The target was a GPW/gp25 family protein from Desulfovibrionaceae.

Target sequence: MPIDVTTITSADWSPQVGAPGEIVEQLADIAQAMRIVLTTPKGSDPHRPDFGCEAWRYLDYPVSVSAPNIIREATDAVKKWEPRATLKRVTCVVDGSTVALTLKWVATLGQVQTTEVRYALSSAS

Starting minibinder sequence: QYLLDEPVDYASDEELRRIISEAVIRAAELPSPRPSGWVLELDFLDPEPGSGRQQVRFRLRRAQ

Here is the predicted structure of the unmutated complex.
């Protein structure tokens, strides 16, 4: 006779930190929050005038000036506005008409995550 | 090849911003050859687990 499977108890959900799917959603939320803060010019959000990043100020400079300033502003903004992420590395590369900013970070789980943001250069010529 | 590779201790986010700002000044003083593929990296280091030390290292390297 078929076995009644309705009594199978699933412990695949933990109320401590949340289920594994909730952890994935948390990491995705953190990554998206980082992208938002890094691509939002400081002062452009009328609800949060201090929110954002000043990296945009440095996009019109030569790479020897722009890249280090972008790294400084990105680090500052992430630490201020996304404290759930602990930065491990911030890398800035200029690739033709774009600036690629790559952030390696960890959250509570300790797995290294990678988030990339690209800025368009306005004065490549 | 130029490498700006100095591990520096810091105790606060304000001190970290100051350290990075000083490294920005140093990077601006480097010769500015025009090879594409320069990569600028800021590494956050934990040199000794449990030591309580926090360090950063700021590197300028060629991608190729």

All structures and binding effects described here were computed, and none was measured experimentally.

For the binder carrying V24T/P33D/L42A, predicted association with the target was disfavored relative to the starting design. In the binder's helix, Val24 had rested against target Pro68 and Asn69, whereas threonine reached only Pro68. On the binder's second strand, Ala42 kept the backbone hydrogen bond to target Val90 but lost the contact that leucine had made with Ile71. Loop position 33 made no lasting contact in either form. Reduced packing may have contributed, although the replacements could not be assessed separately.

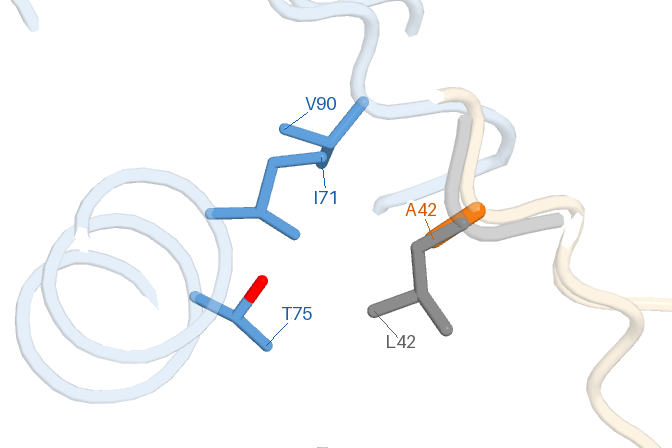
L42A is shown with target Ile71, Thr75 and Val90, with the old side chain in gray, the new one in orange and target residues in blue, as in all close-ups. These views use one predicted model apiece and draw its polar contacts as dashes; the discussion ignores those that don't recur across predictions.

The A23V/A27M variant was predicted to enhance binding and became the current lead. Both positions lay in the binder's helix. Valine at 23 grazed target Pro68, which alanine had not reached, while Met27 retained the Pro68 contact and extended to Ser64. The larger nonpolar side chains plausibly filled space between the two helices, with the proline ring offering a suitably hydrophobic surface.

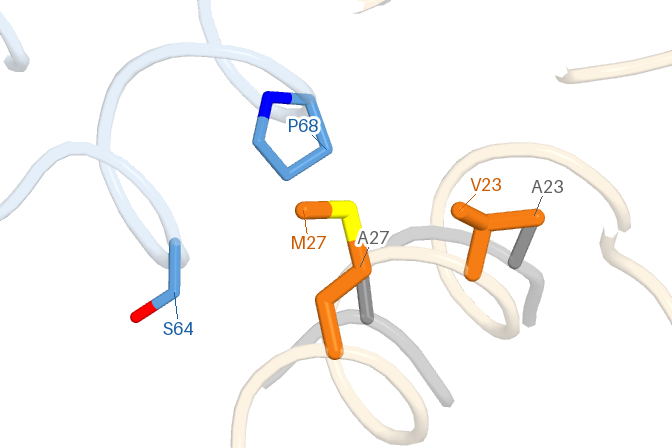
A27M and A23V are shown with target Ser64 and Pro68.

For R17V/F44L, binding was expected to fall sharply. Arg17, in the binder's helix, had formed salt bridges with target Glu73 and Asp76 despite lying near the positive Arg72. Valine still touched Arg72 and Asp76 but could not pair with either acid. On the second strand, Leu44 preserved the contacts with target Leu87 and Lys88 but no longer reached Lys79. The loss of charge pairing, of aromatic surface, or of both could have been responsible.

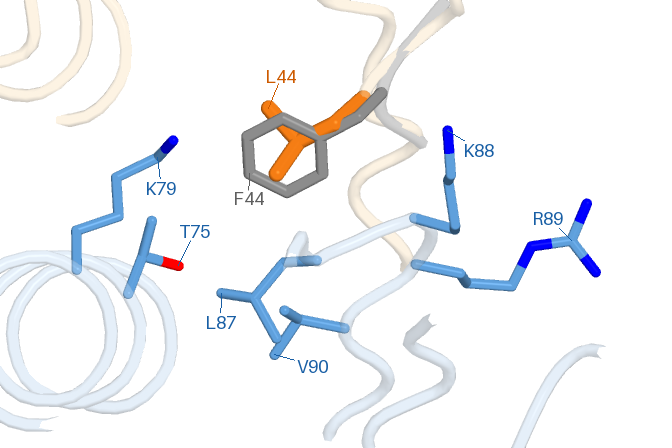
F44L is shown with target Thr75, Lys79, Leu87, Lys88, Arg89 and Val90.

In the D13Y/E41D/F58Y variant, modelled recognition of the target was essentially intact, and the current lead was retained. Helix position 13 exchanged a salt bridge with target Lys79 for tyrosine contacts with Thr75, Asp76 and Lys79, including hydrogen bonding to Asp76. On the second strand, Asp41 added a hydrogen bond to its existing neighbor, target Thr91, while on the third, Tyr58 lost the contact phenylalanine had made with Ile71. Gains and losses may have offset one another.

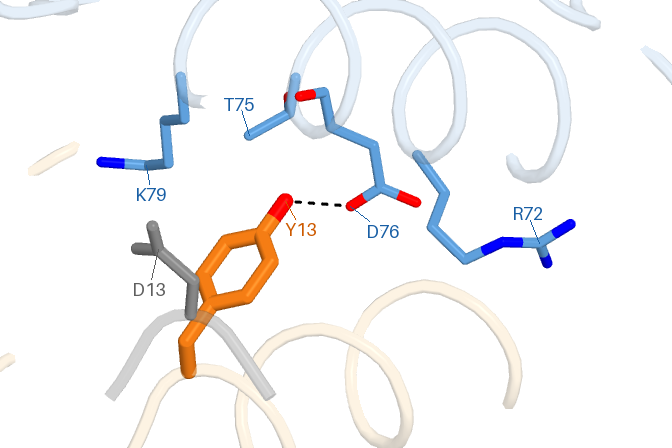
D13Y is shown with target Arg72, Thr75, Asp76 and Lys79.

The target was predicted to associate with I19V/P33D about as readily as with the current lead, which remained in place. Neither helix position 19 nor loop position 33 of the binder engaged the target persistently, before or after replacement. Binder Phe44 lost contact with target Lys79 at no evident cost, suggesting that this particular contact was dispensable.

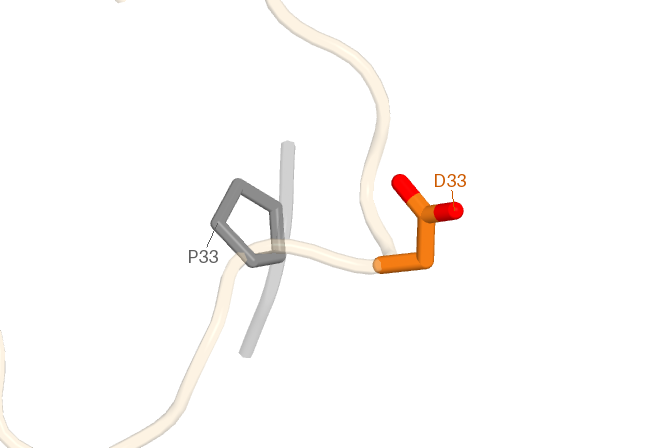
P33D is shown with no target residue near enough to be drawn.

In silico, the affinity of R17V/R61Y declined relative to the current lead. Valine at binder position 17 again gave up the salt bridges to target Glu73 and Asp76, whereas position 61, on the third strand, stayed clear of the target. The lost charge pairs were the most direct explanation, though an indirect effect of Tyr61 could not be excluded. The decline was smaller than with R17V/F44L, hinting that Leu44 had carried a cost of its own.

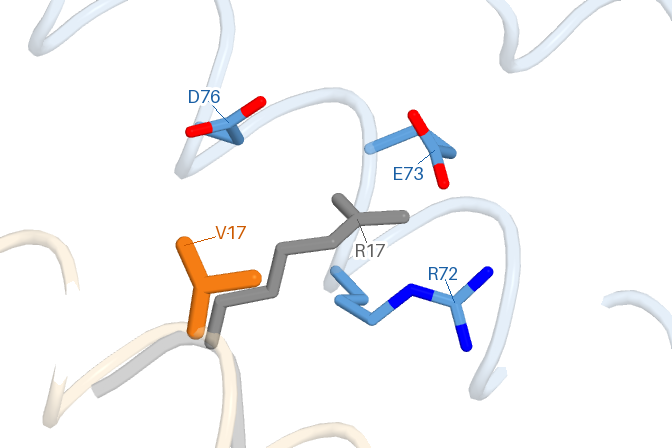
R17V is shown with target Arg72, Glu73 and Asp76.

For the binder carrying Y10N/S36T, predicted association was strongly disfavored. Position 10, on the first strand, only brushed target Lys79 as either residue, and loop position 36 lost a marginal contact with Asp95. These small changes did not explain so large an effect. However, binder Asp13 and Leu16 both disengaged from target Lys79, and Arg17 from Glu73, so the replacements may have shifted the binder's helix indirectly.

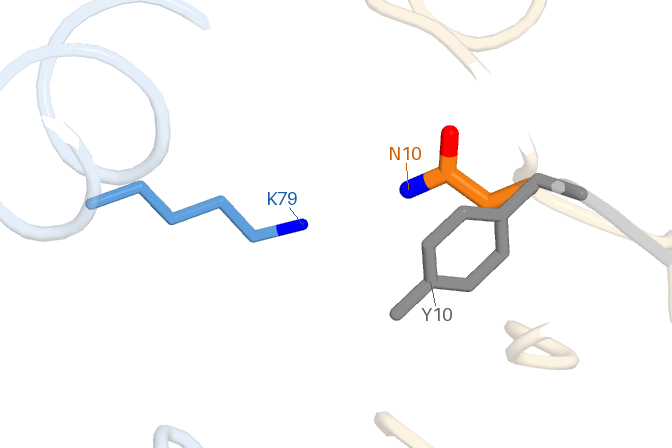
Y10N is shown with target Lys79.

The prediction for R17E/M27Y was reduced binding. Charge reversal at binder position 17 removed its salt bridges and placed a carboxylate near target Asp76, where repulsion would be expected. Further along the helix, Tyr27 met target Ser64 and Pro68 just as methionine had. Together with the valine variants, this suggested that the acidic patch on the target helix favored a positive partner.

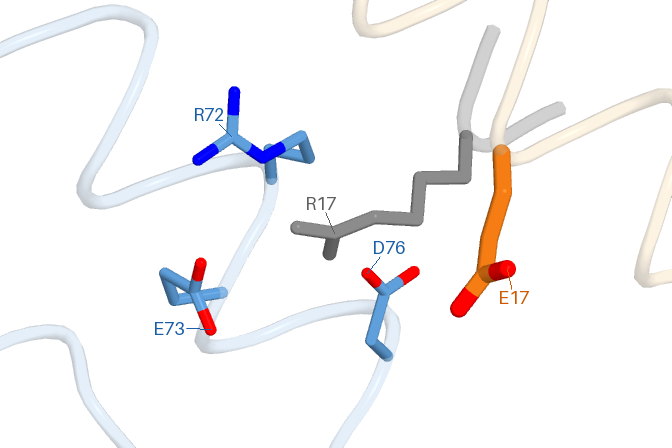
R17E is shown with target Arg72, Glu73 and Asp76.

Binding was expected to fall steeply with S32E/E41K. Binder loop position 32 had no sustained target contact in either the current lead or the variant. Lys41 still lay against target Thr91 but brought a positive charge close to Arg89, which already had binder Arg59 nearby. Electrostatic repulsion along the paired strands was a likely contributor.

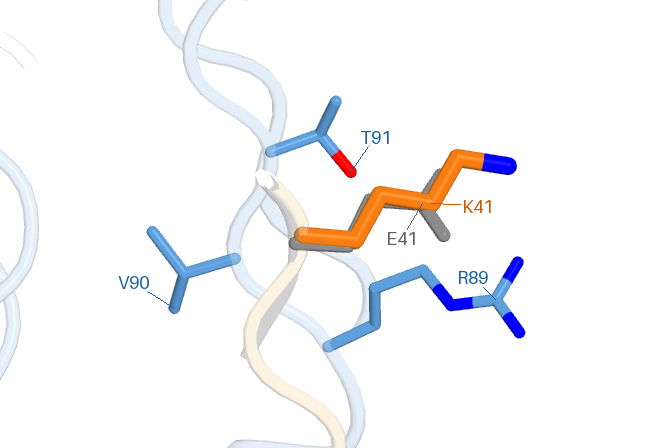
E41K is shown with target Arg89, Val90 and Thr91.

In the M27H/F44T variant, modelled recognition was far poorer. The complex could not be placed reliably, so no new contacts could be assigned. In the current lead, binder Met27 had covered target Ser64 and Pro68, and Phe44 had lain against Lys79, Leu87 and Lys88. More polar side chains at both sites may have weakened hydrophobic anchoring at opposite ends of the interface.

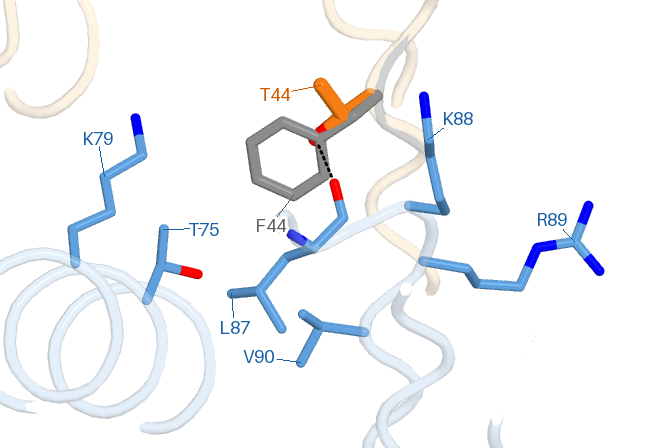
F44T is shown with target Thr75, Lys79, Leu87, Lys88, Arg89 and Val90.

The target was predicted to associate less readily with Y10E/V23I/W38V than with the current lead. Binder Glu10 lost the faint contact with target Lys79, and Ile23 skimmed Pro68 much as valine had. On the second strand, Trp38 had only grazed target Cys92, Val93 and Val94, whereas valine contacted Val63 and formed a backbone hydrogen bond with Val94. This local gain was accompanied by loss of the binder's Leu16 contact with Lys79 and Arg17 salt bridge with Glu73. Both had also disappeared in Y10N/S36T, raising the possibility that Tyr10 helped position the helix.

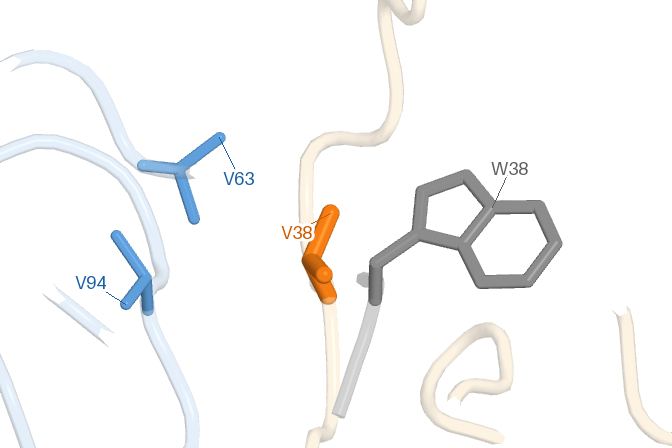
W38V is shown with target Val63 and Val94.

The computed affinity of V24T/P31I improved, and this variant became the current lead. Thr24 lay against target Val65 instead of Pro68 and Asn69, while Ile31, at the end of the binder's helix, lightly touched Val63 and Ser64, which proline had not engaged. The helix thus appeared to gain support near the start of the target helix. Since V24T had also featured in a poorer variant, its effect may have depended on its surroundings, or the benefit may have come from Ile31.

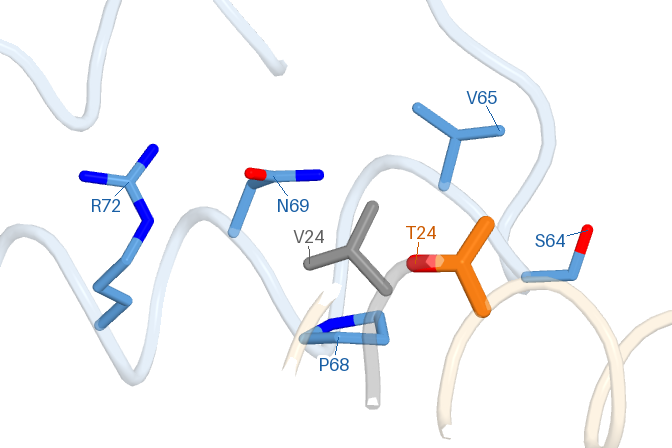
V24T is shown with target Ser64, Val65, Pro68, Asn69 and Arg72.

For the binder carrying V39I/F44S, predicted association was heavily disfavored, and no dependable binding geometry emerged. In the current lead, binder Val39 had contacted target Val93, and Phe44 had been seated against Thr75, Leu87 and Lys88. Isoleucine was a conservative replacement, whereas serine removed the entire aromatic ring. The resemblance to M27H/F44T pointed to position 44 as the likelier cause.

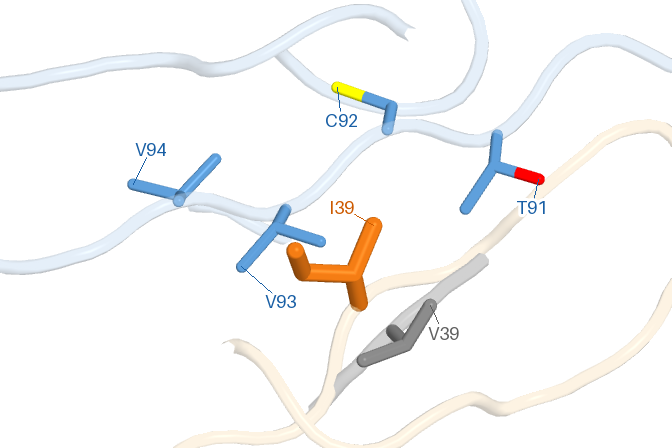
V39I is shown with target Thr91, Cys92, Val93 and Val94, with the variant superimposed on the earlier design's pose.

P7I/L42A/Q55R was predicted to strengthen binding and was adopted as the current lead. Binder positions 7 and 55, on the first and third strands, made no stable target contact before or after. Ala42 retained the backbone hydrogen bond to target Val90 and, unlike in V24T/P33D/L42A, also the Ile71 contact. Elsewhere, binder Thr24 and Ser36 gained hydrogen bonds to the backbones of target Ser64 and Gly96, respectively. A subtle reseating of the binder may have occurred, but the contacts did not reveal which replacement produced the gain.

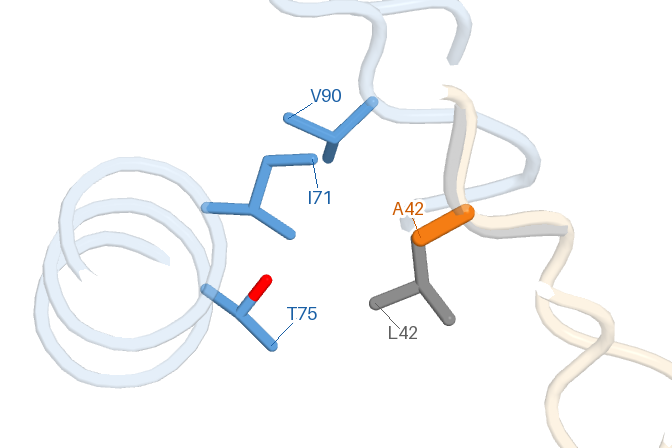
L42A is shown with target Ile71, Thr75 and Val90.

With E41D/F44H/R59A, binding was expected to fall. Binder Asp41 formed a hydrogen bond with target Thr91, and Ala59 removed a positive charge near Arg89, although binder Arg57 now approached that residue. His44 kept its contacts with target Leu87 and Lys88 but lost those phenylalanine had made with Thr75 and Val90. The recently acquired hydrogen bonds from binder Thr24 and Ser36 also disappeared. The smaller, more polar ring probably filled its site less well.

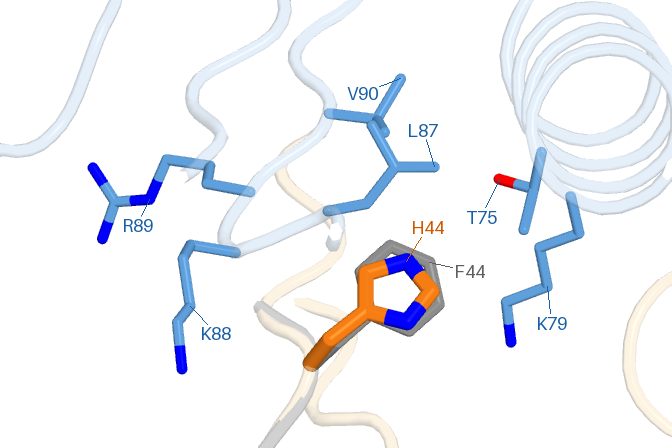
F44H is shown with target Thr75, Lys79, Leu87, Lys88, Arg89 and Val90.

In the G37W/D43Y/Q54N variant, modelled recognition was poorer. At the start of the binder's second strand, Trp37 touched target Asp95 but lacked glycine's backbone hydrogen bond to Val94, and neighboring Ser36 lost its bond to Gly96. Tyr43 exchanged the salt bridge with target Arg89 for a hydrogen bond, while position 54 remained out of contact. Disturbed strand pairing and weaker charge complementarity were both plausible causes.

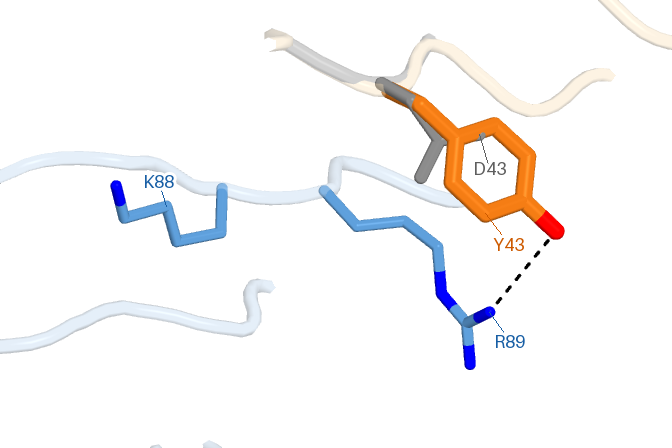
D43Y is shown with target Lys88 and Arg89.

The target was predicted to associate about as readily with I20V/E41Q/R59T as with the current lead, which was kept. In the binder's helix, Val20 preserved isoleucine's contacts with target Pro68, Asn69 and Arg72. Gln41 formed a hydrogen bond with target Thr91 and also touched Arg89, while Thr59 removed a like charge near Arg89. Binder Ala42 lost its Ile71 contact. Position 41 evidently did not require a negative charge, at least when Arg59 was also replaced.

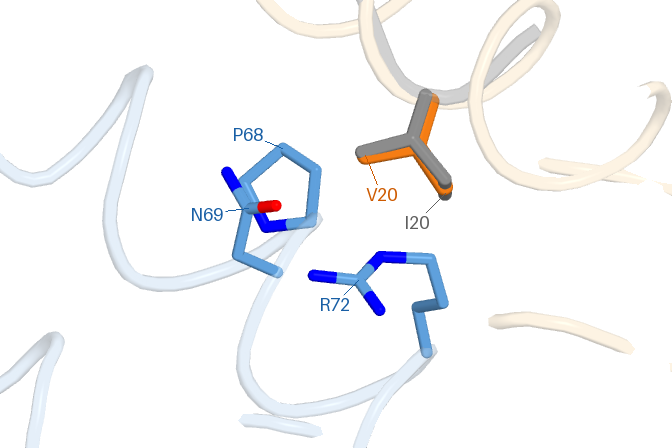
I20V is shown with target Pro68, Asn69 and Arg72.

The best design overall combined A23V/A27M, V24T/P31I and P7I/L42A/Q55R. It had a confidently modelled interface and was predicted to bind far better than the starting design.

Final sequence: QYLLDEIVDYASDEELRRIISEVTIRMAELISPRPSGWVLEADFLDPEPGSGRQRVRFRLRRAQ

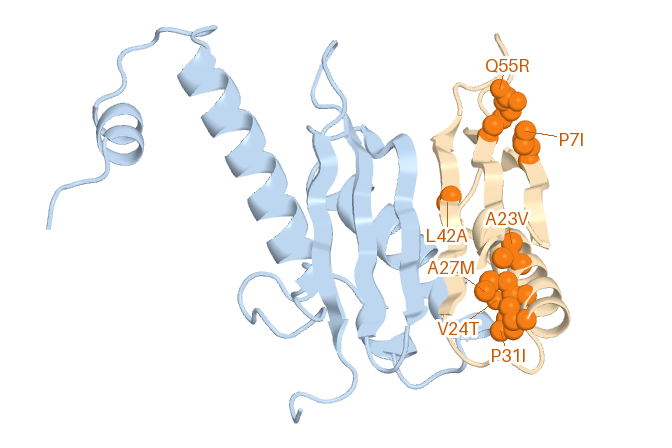
The whole final complex is shown with the target in pale blue, the binder in pale orange and the side chains that differ from the start as orange spheres.

Taken together, the predictions favored a binder that paired a strand with the target's Lys88 to Val94 segment and laid a helix along the adjacent target helix. Backbone hydrogen bonds from binder positions 37, 38, 40, 42 and 44 held the strand in register. Among its side chains, the favored arrangement had hydrophobic Val39 against target Val93, Leu40 against Ala67, Pro68 and Ile71, an acid at 43 facing Arg89, and phenylalanine at 44 against Thr75, Leu87, Lys88 and Val90. Alanine sufficed at 42 in the improved background, and acidic or neutral polar residues were accommodated at 41.

On the binder's helix, the predictions favored nonpolar residues at 20, 23, 27 and 31 to cover the target surface from Val63 to Arg72, with Thr24 hydrogen bonding to the Ser64 backbone. Arginine was preferred at 17, although its salt bridges were absent from the final model. The changes to avoid were smaller or more polar residues at 44, lysine at 41, loss of the charge at 17 or 43, bulk at 37 and removal of Tyr10. Because every variant combined several replacements, each of these preferences remained an inference.